# Engineering a nanobody against a bacterial ATP-binding protein

The target is a bacterial ATP-binding protein, or possibly a single domain of one. The site is a largely helical surface where hydrophobic side chains lie among polar and charged ones. All structures and binding outcomes here are computed predictions, and none comes from an assay.

Target sequence: MKELTIDATIENIGKVTAFVDEQLEQLNCPLKAQMQIDIAIDELFGNIAHYAYNPETGPATVRVDVLQEPLSVVVTFIDNGIAYDPLAREDPNVALTAQEREIGGLGIYIVKKSMDEISYEYKDGQNILRIKKELLD

Starting nanobody sequence: DVQLVESGGGLVQPGGSLRLSCAASESSIRNLVLAWYRQGPGEQRELVAVIKPDGTTGYADSVKGRFTISRDNAKNMVYLLMSNLRPEDTAVYYCNRFLYEPWGQGTQVTVSS

Structure prediction before any mutation:
Amino acid sequence: MKELTIDATIENIGKVTAFVDEQLEQLNCPLKAQMQIDIAIDELFGNIAHYAYNPETGPATVRVDVLQEPLSVVVTFIDNGIAYDPLAREDPNVALTAQEREIGGLGIYIVKKSMDEISYEYKDGQNILRIKKELLD
Amino acid sequence: DVQLVESGGGLVQPGGSLRLSCAASESSIRNLVLAWYRQGPGEQRELVAVIKPDGTTGYADSVKGRFTISRDNAKNMVYLLMSNLRPEDTAVYYCNRFLYEPWGQGTQVTVSS
Repeated sequence: MKELTIDATIENIGKVTAFVDEQLEQLNCPLKAQMQIDIAIDELFGNIAHYAYNPETGPATVRVDVLQEPLSVVVTFIDNGIAYDPLAREDPNVALTAQEREIGGLGIYIVKKSMDEISYEYKDGQNILRIKKELLD
Repeated sequence: DVQLVESGGGLVQPGGSLRLSCAASESSIRNLVLAWYRQGPGEQRELVAVIKPDGTTGYADSVKGRFTISRDNAKNMVYLLMSNLRPEDTAVYYCNRFLYEPWGQGTQVTVSS
């Protein structure tokens, strides 16, 4: 298990991605799974940056755990902001324009389809969001 | 809705080079994650290379050092430069948005003496 605590800003997404990718490289993560996880980081950490502390800023913790049988990675996003469940959004709404779907709904929808597990809980003043991806092709 | 069409395939000798092109229309590729995939005879389709909007790239181990993905946002084009080609690179090559389900026709690459 390794953690990174960093200010939840759009400018810091790259640092979060690099932190996670370093560990995925050590696991010989297949290209597809690595890119799926990177897109999930962009969406989920970006949501924290936009919503958790707005109009203020605040920290988020990104935790990486490795599971065996099957080899899997679990990424956990933790913040102390306002309770916000990004998974509570409806599936893509065809009445929305393509641009509106791209901004909010489609991003989390792709993450939900890409991950083997995804969950949200609000506990002890914290938003806790977990994703799990099996590293088998 | 962006439309992507592959071209540039053909017959090439082992050790040769080939550049595949992917022309986009109907909308811009500027903010899209784009990828090349391939499917060999009797094989599953596999991810070969990916390029993010910021220019960051990733490659399957089987092609690292030999293939280069690039993008030209102004021309709305994506390319795959393939060097030092091997018989096992023989496949239909597809250009698509990363994780997007609908597939085009692809372009055939055959590496044979």

Residues are numbered sequentially along each chain, without an antibody numbering scheme. At the start, the binder's framework residue L47 rests against target L31 and K32. In CDR2, binder V50 meets target L31 and M35, while binder K52 lies along M35. In CDR3, binder F98 covers target K32, M35, Q36 and I39, and binder L99 touches Q36.

Each variant is built from, and compared with, the best design so far, called the reference. Swaps always refer to the binder.

## 1. P53S

With P53S in CDR2, predicted affinity falls. The proline makes no consistent contact with the target, yet the serine variant cannot be placed with confidence. Proline restricts the backbone, so it may help hold the loop in shape, although the contacts offer no explanation.

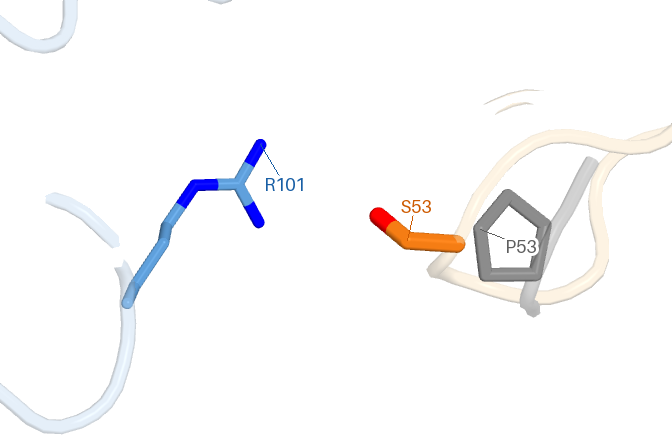
P53S is shown near target R101, with the old side chain in gray, the new one in orange and the target in blue. The close-ups each come from a single predicted structure, whose polar contacts are dashed; only those that persist from model to model count as bonds in the text.

## 2. F98S

The CDR3 swap F98S sends predicted affinity sharply down. In the reference, the phenyl ring lies across target K32, M35, Q36 and I39, while the variant has no reliable binding pose. A small, polar serine probably cannot replace the ring's cover of the hydrophobic methionine and isoleucine.

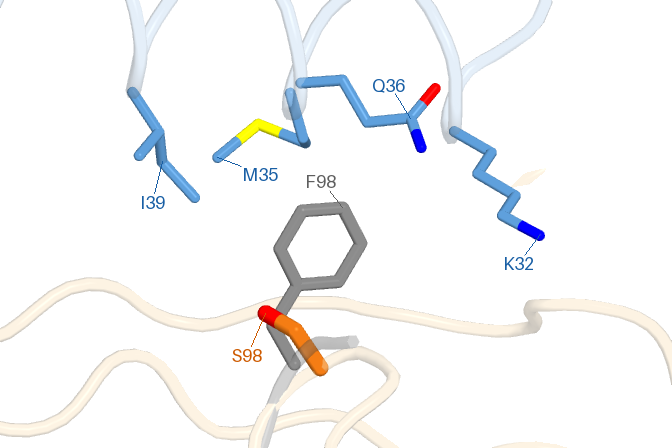
F98S is laid onto the reference pose beside target K32, M35, Q36 and I39.

## 3. K52H

Predicted affinity falls steeply with K52H in CDR2. The lysine runs alongside target M35, and with histidine the placement of the binder becomes uncertain. Lysine offers a flexible hydrocarbon stem and a positive tip, and a shorter, mostly neutral ring may substitute for neither.

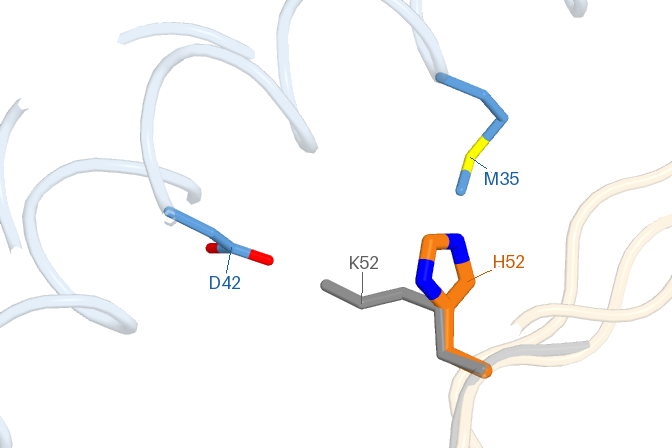
K52H is overlaid on the reference pose with target M35 and D42.

## 4. G58T

G58T, also in CDR2, brings a large fall in predicted affinity. The glycine only grazes target L31, and no dependable pose emerges with threonine. This short, branched side chain may disturb the local backbone without reaching far enough to add useful packing.

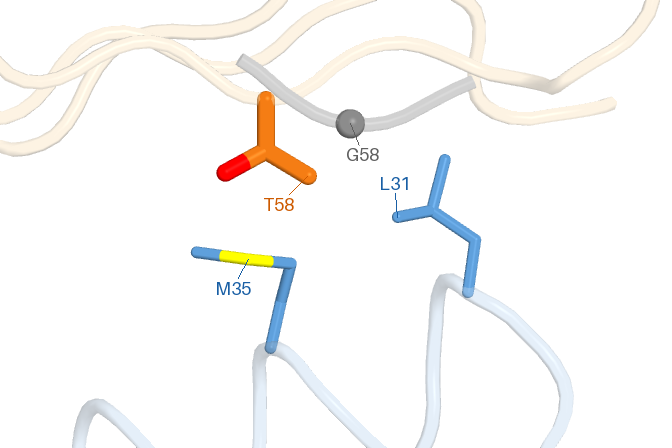
G58T is shown with target L31 and M35.

## 5. Y59Q

After Y59Q in CDR2, predicted affinity is essentially unchanged. The pose shifts, but glutamine brushes target L31 just as lightly as tyrosine does, suggesting that the ring adds little here. The starting design remains the reference.

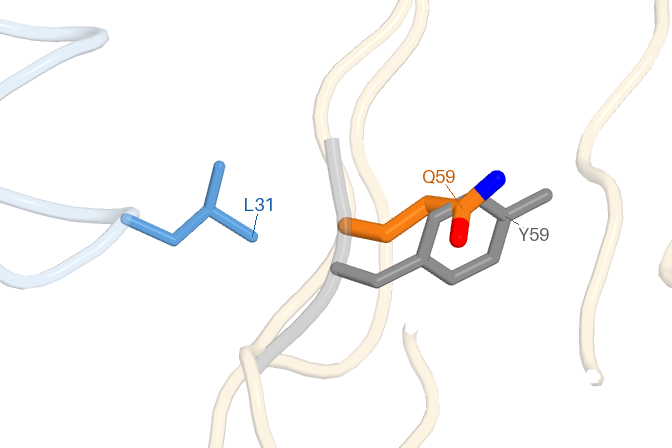
Y59Q is shown next to target L31.

## 6. K52Y

When the swap is K52Y, predicted affinity falls a long way. The lysine's contact with target M35 gives way to a complex that cannot be modelled confidently. Both rings tried here fare badly, which suggests that the position needs lysine's flexibility, its charge, or both.

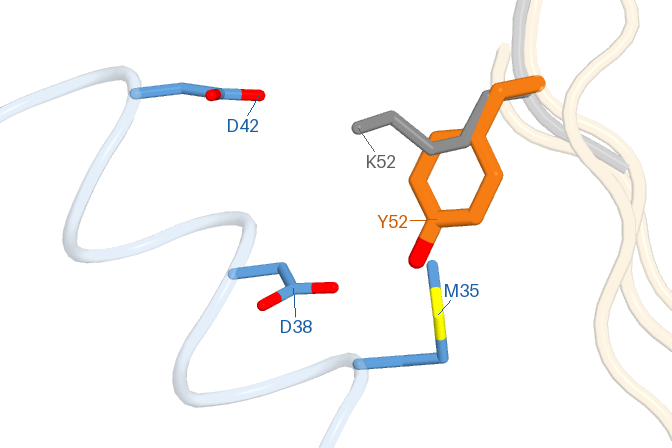
K52Y is superimposed on the reference pose near target M35, D38 and D42.

## 7. V50I/Y59L

The CDR2 pair V50I/Y59L lowers predicted affinity. In the reference, binder V50 sits against target L31 and M35, and binder Y59 skims L31. Both replacements are hydrophobic, like those target residues, yet the variant finds no convincing pose. Neither swap is tested alone, so the loss cannot be assigned to one.

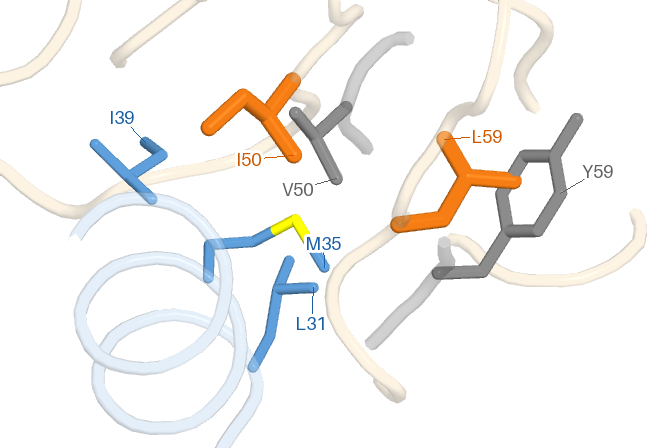
V50I/Y59L is shown with target L31, M35 and I39.

## 8. G58S

Predicted affinity falls with G58S. The glycine's faint contact with target L31 is again exchanged for an uncertain pose, though the penalty is smaller than with threonine. A short hydroxyl-bearing side chain appears to offer little beside this leucine.

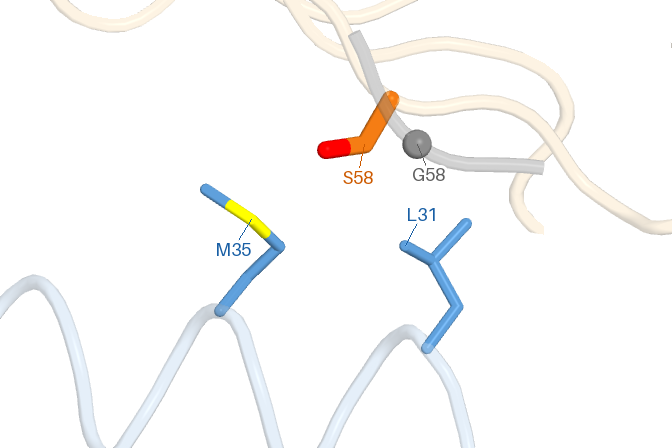
G58S is shown beside target L31 and M35.

## 9. L99D

With L99D in CDR3, predicted affinity rises. Leucine merely leans on target Q36, whereas aspartate accepts a hydrogen bond from it and forms a salt bridge with target K32. The likely reason for the gain is that a carboxylate suits these polar neighbours better than a hydrocarbon does. This variant becomes the reference.

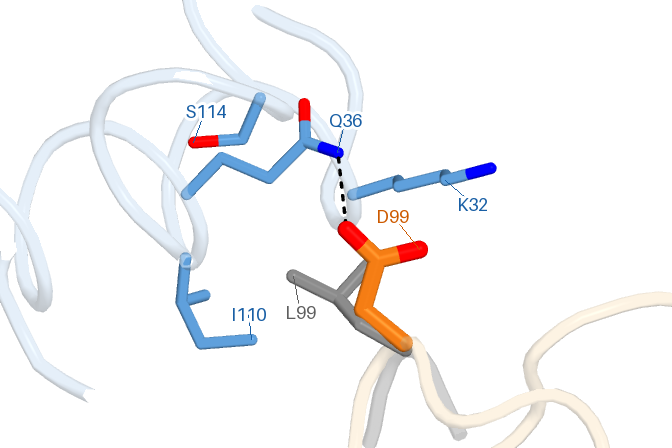
L99D is shown among target K32, Q36, I110 and S114.

## 10. S28W/R97L

Combining S28W in CDR1 with R97L in CDR3 makes predicted affinity fall heavily. Neither original residue touches the target consistently, and the variant has no trustworthy pose. Added bulk or a lost charge could alter the loops, but the contacts do not reveal the cause. The reference still carries only L99D.

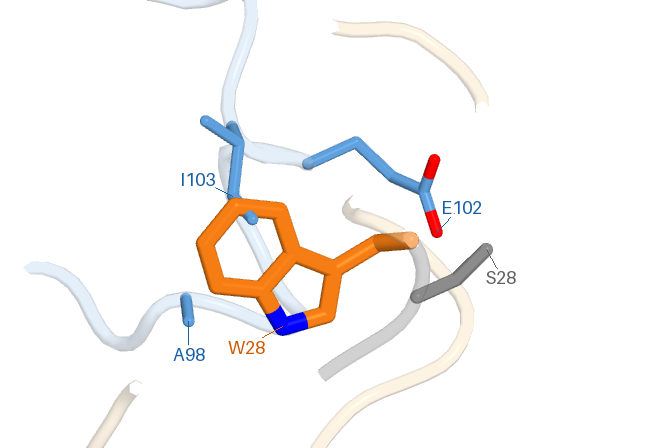
S28W is laid onto the reference pose near target A98, E102 and I103.

## 11. V33Y/G58F

Predicted affinity rises with V33Y/G58F, which changes CDR1 and CDR2. Binder V33 touches target M35 and I39. Its tyrosine replacement lies against D38, I39 and D42, and hydrogen bonds to D42. At binder position 58, a glancing contact with target L31 grows into packing against D21, L31, Q34 and M35. Unlike serine or threonine, phenylalanine may be long and flat enough to cover this surface.

The pose shifts as well. Binder K52 leaves target M35 and gives up a salt bridge it has with D42 in the reference. It now hydrogen bonds to target T17, pairs with D21 and rests against D38. Binder D99 loses its hydrogen bond to target Q36. The gain belongs to the two swaps together, and both join L99D in the reference.

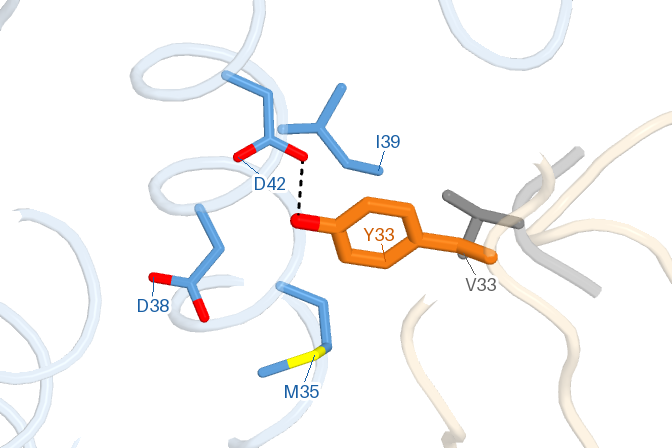
V33Y is shown with target M35, D38, I39 and D42.

## 12. V50W

The CDR2 swap V50W produces a large rise in predicted affinity. In the current pose, valine reaches only target M35, while tryptophan spreads over L31, Q34, M35 and D38. Its broad indole ring probably fills space that valine leaves open, burying more of the hydrophobic patch.

The binder settles differently, with its L47 gaining contact with target M35. Binder F58 withdraws from target L31 and M35, and binder K52 from target D38, all surfaces that the tryptophan now covers. V50W is carried forward.

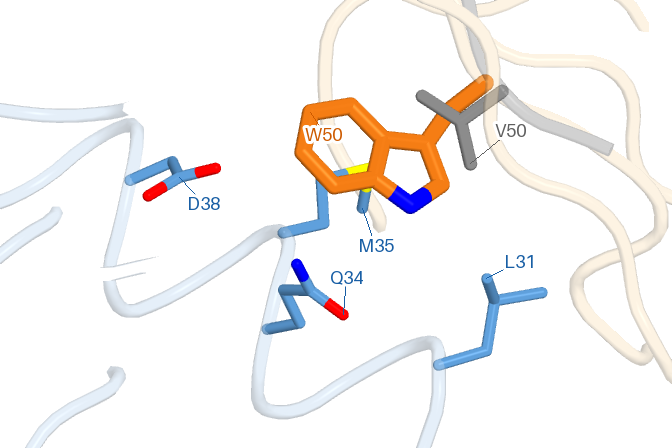
V50W is shown against target L31, Q34, M35 and D38.

## 13. Y33H

Y33H in CDR1 causes predicted affinity to fall sharply. Like tyrosine, histidine contacts target I39 and D42 and hydrogen bonds to D42. Elsewhere, binder F58 loses touch with target D21. These modest changes do not explain so large a loss, although the smaller, more polar ring may fit less snugly. Keeping a hydrogen bond does not by itself preserve predicted affinity.

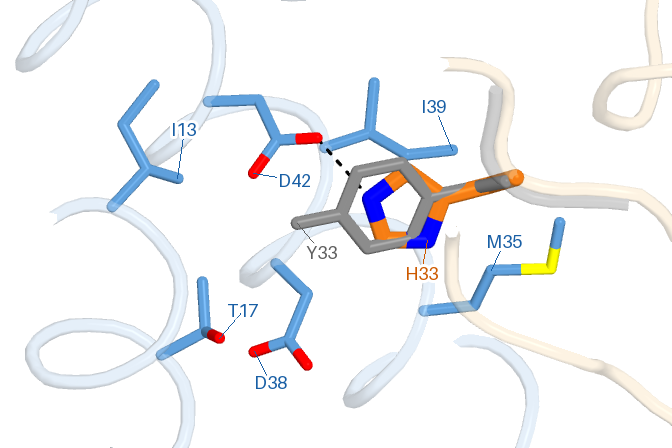
Y33H is shown with nearby target residues, including M35, D38, I39 and D42.

## 14. W50F/Y100H

For W50F/Y100H, in CDR2 and CDR3, predicted affinity falls. Phenylalanine at binder position 50 keeps target L31, Q34 and M35 but no longer reaches D38, which binder Y33 now touches. Histidine at binder position 100 loses the tyrosine's contact with target I110. Each smaller ring gives up some packing, so either or both could be responsible. The reference keeps W50 and Y100.

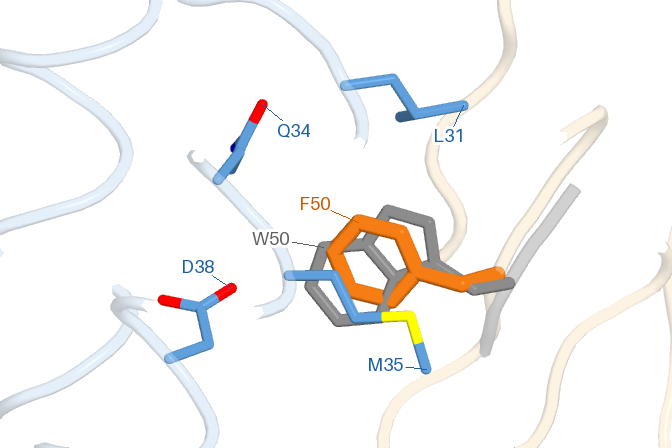
W50F is shown with target L31, Q34, M35 and D38.

## 15. F58W

A steep fall in predicted affinity follows F58W in CDR2. The phenylalanine sits against target D21 and Q34, whereas the tryptophan variant cannot be positioned reliably. With binder W50 also lying on target Q34, there may be room for a phenyl ring but not for a second indole.

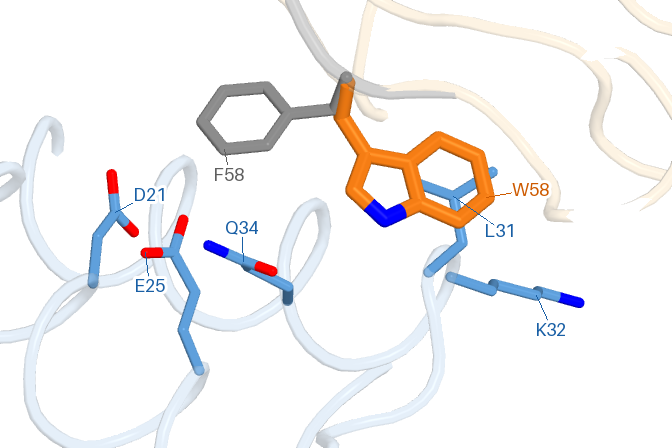
F58W is overlaid on the reference pose near target D21, E25, L31, K32 and Q34.

## 16. Y100F

Predicted affinity holds about steady with Y100F in CDR3. Tyrosine rests on target I110, and phenylalanine rests on target L106 instead. One hydrophobic contact seems to replace another, with little role for the hydroxyl. The reference keeps its tyrosine.

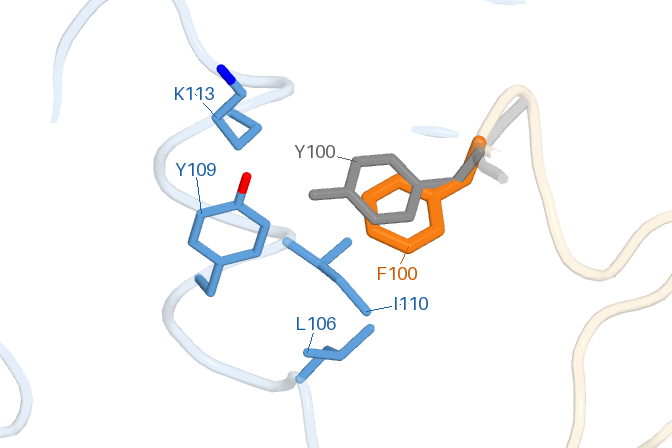
Y100F is shown among target L106, Y109, I110 and K113.

## The resulting design

The best design overall is V33Y/V50W/G58F/L99D, from variant 12. Its predicted affinity is far higher than that of the starting nanobody, and its interface is modelled with confidence.

Final sequence: DVQLVESGGGLVQPGGSLRLSCAASESSIRNLYLAWYRQGPGEQRELVAWIKPDGTTFYADSVKGRFTISRDNAKNMVYLLMSNLRPEDTAVYYCNRFDYEPWGQGTQVTVSS

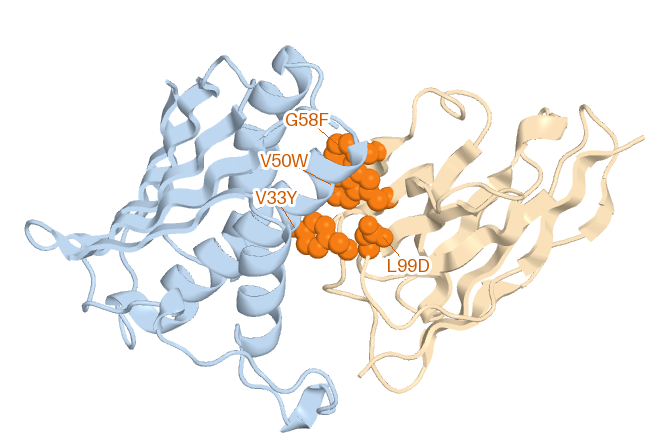
The whole final complex is shown with the target in pale blue, the binder in pale orange and the side chains that differ from the start as orange spheres.

## What this target wants from a binder

The predictions favor aromatic cover of the target's hydrophobic residues. Tryptophan at binder position 50 gives the clearest gain, spanning target L31, Q34, M35 and D38, with binder L47 alongside on L31, K32 and M35. Binder F98 covers target I39 and I110. Tyrosine at binder position 33 combines packing on target I39 with a hydrogen bond to D42, and phenylalanine at position 58 lies against target D21 and Q34, though the benefit of these two is seen only jointly. At binder position 100, tyrosine and phenylalanine serve about equally.

Around this packing, the predictions favor complementary charges: lysine at binder position 52 for target D21 and T17, and aspartate at position 99 for target K32.

The binder swaps they disfavor are serine at 53 or 98, histidine or tyrosine at 52, histidine at 33, and serine, threonine or tryptophan at 58. Several of these are tested only in the starting design, before the pose shifts. Ring size appears to need matching to each position, since tryptophan greatly raises predicted affinity at 50 and greatly lowers it at 58.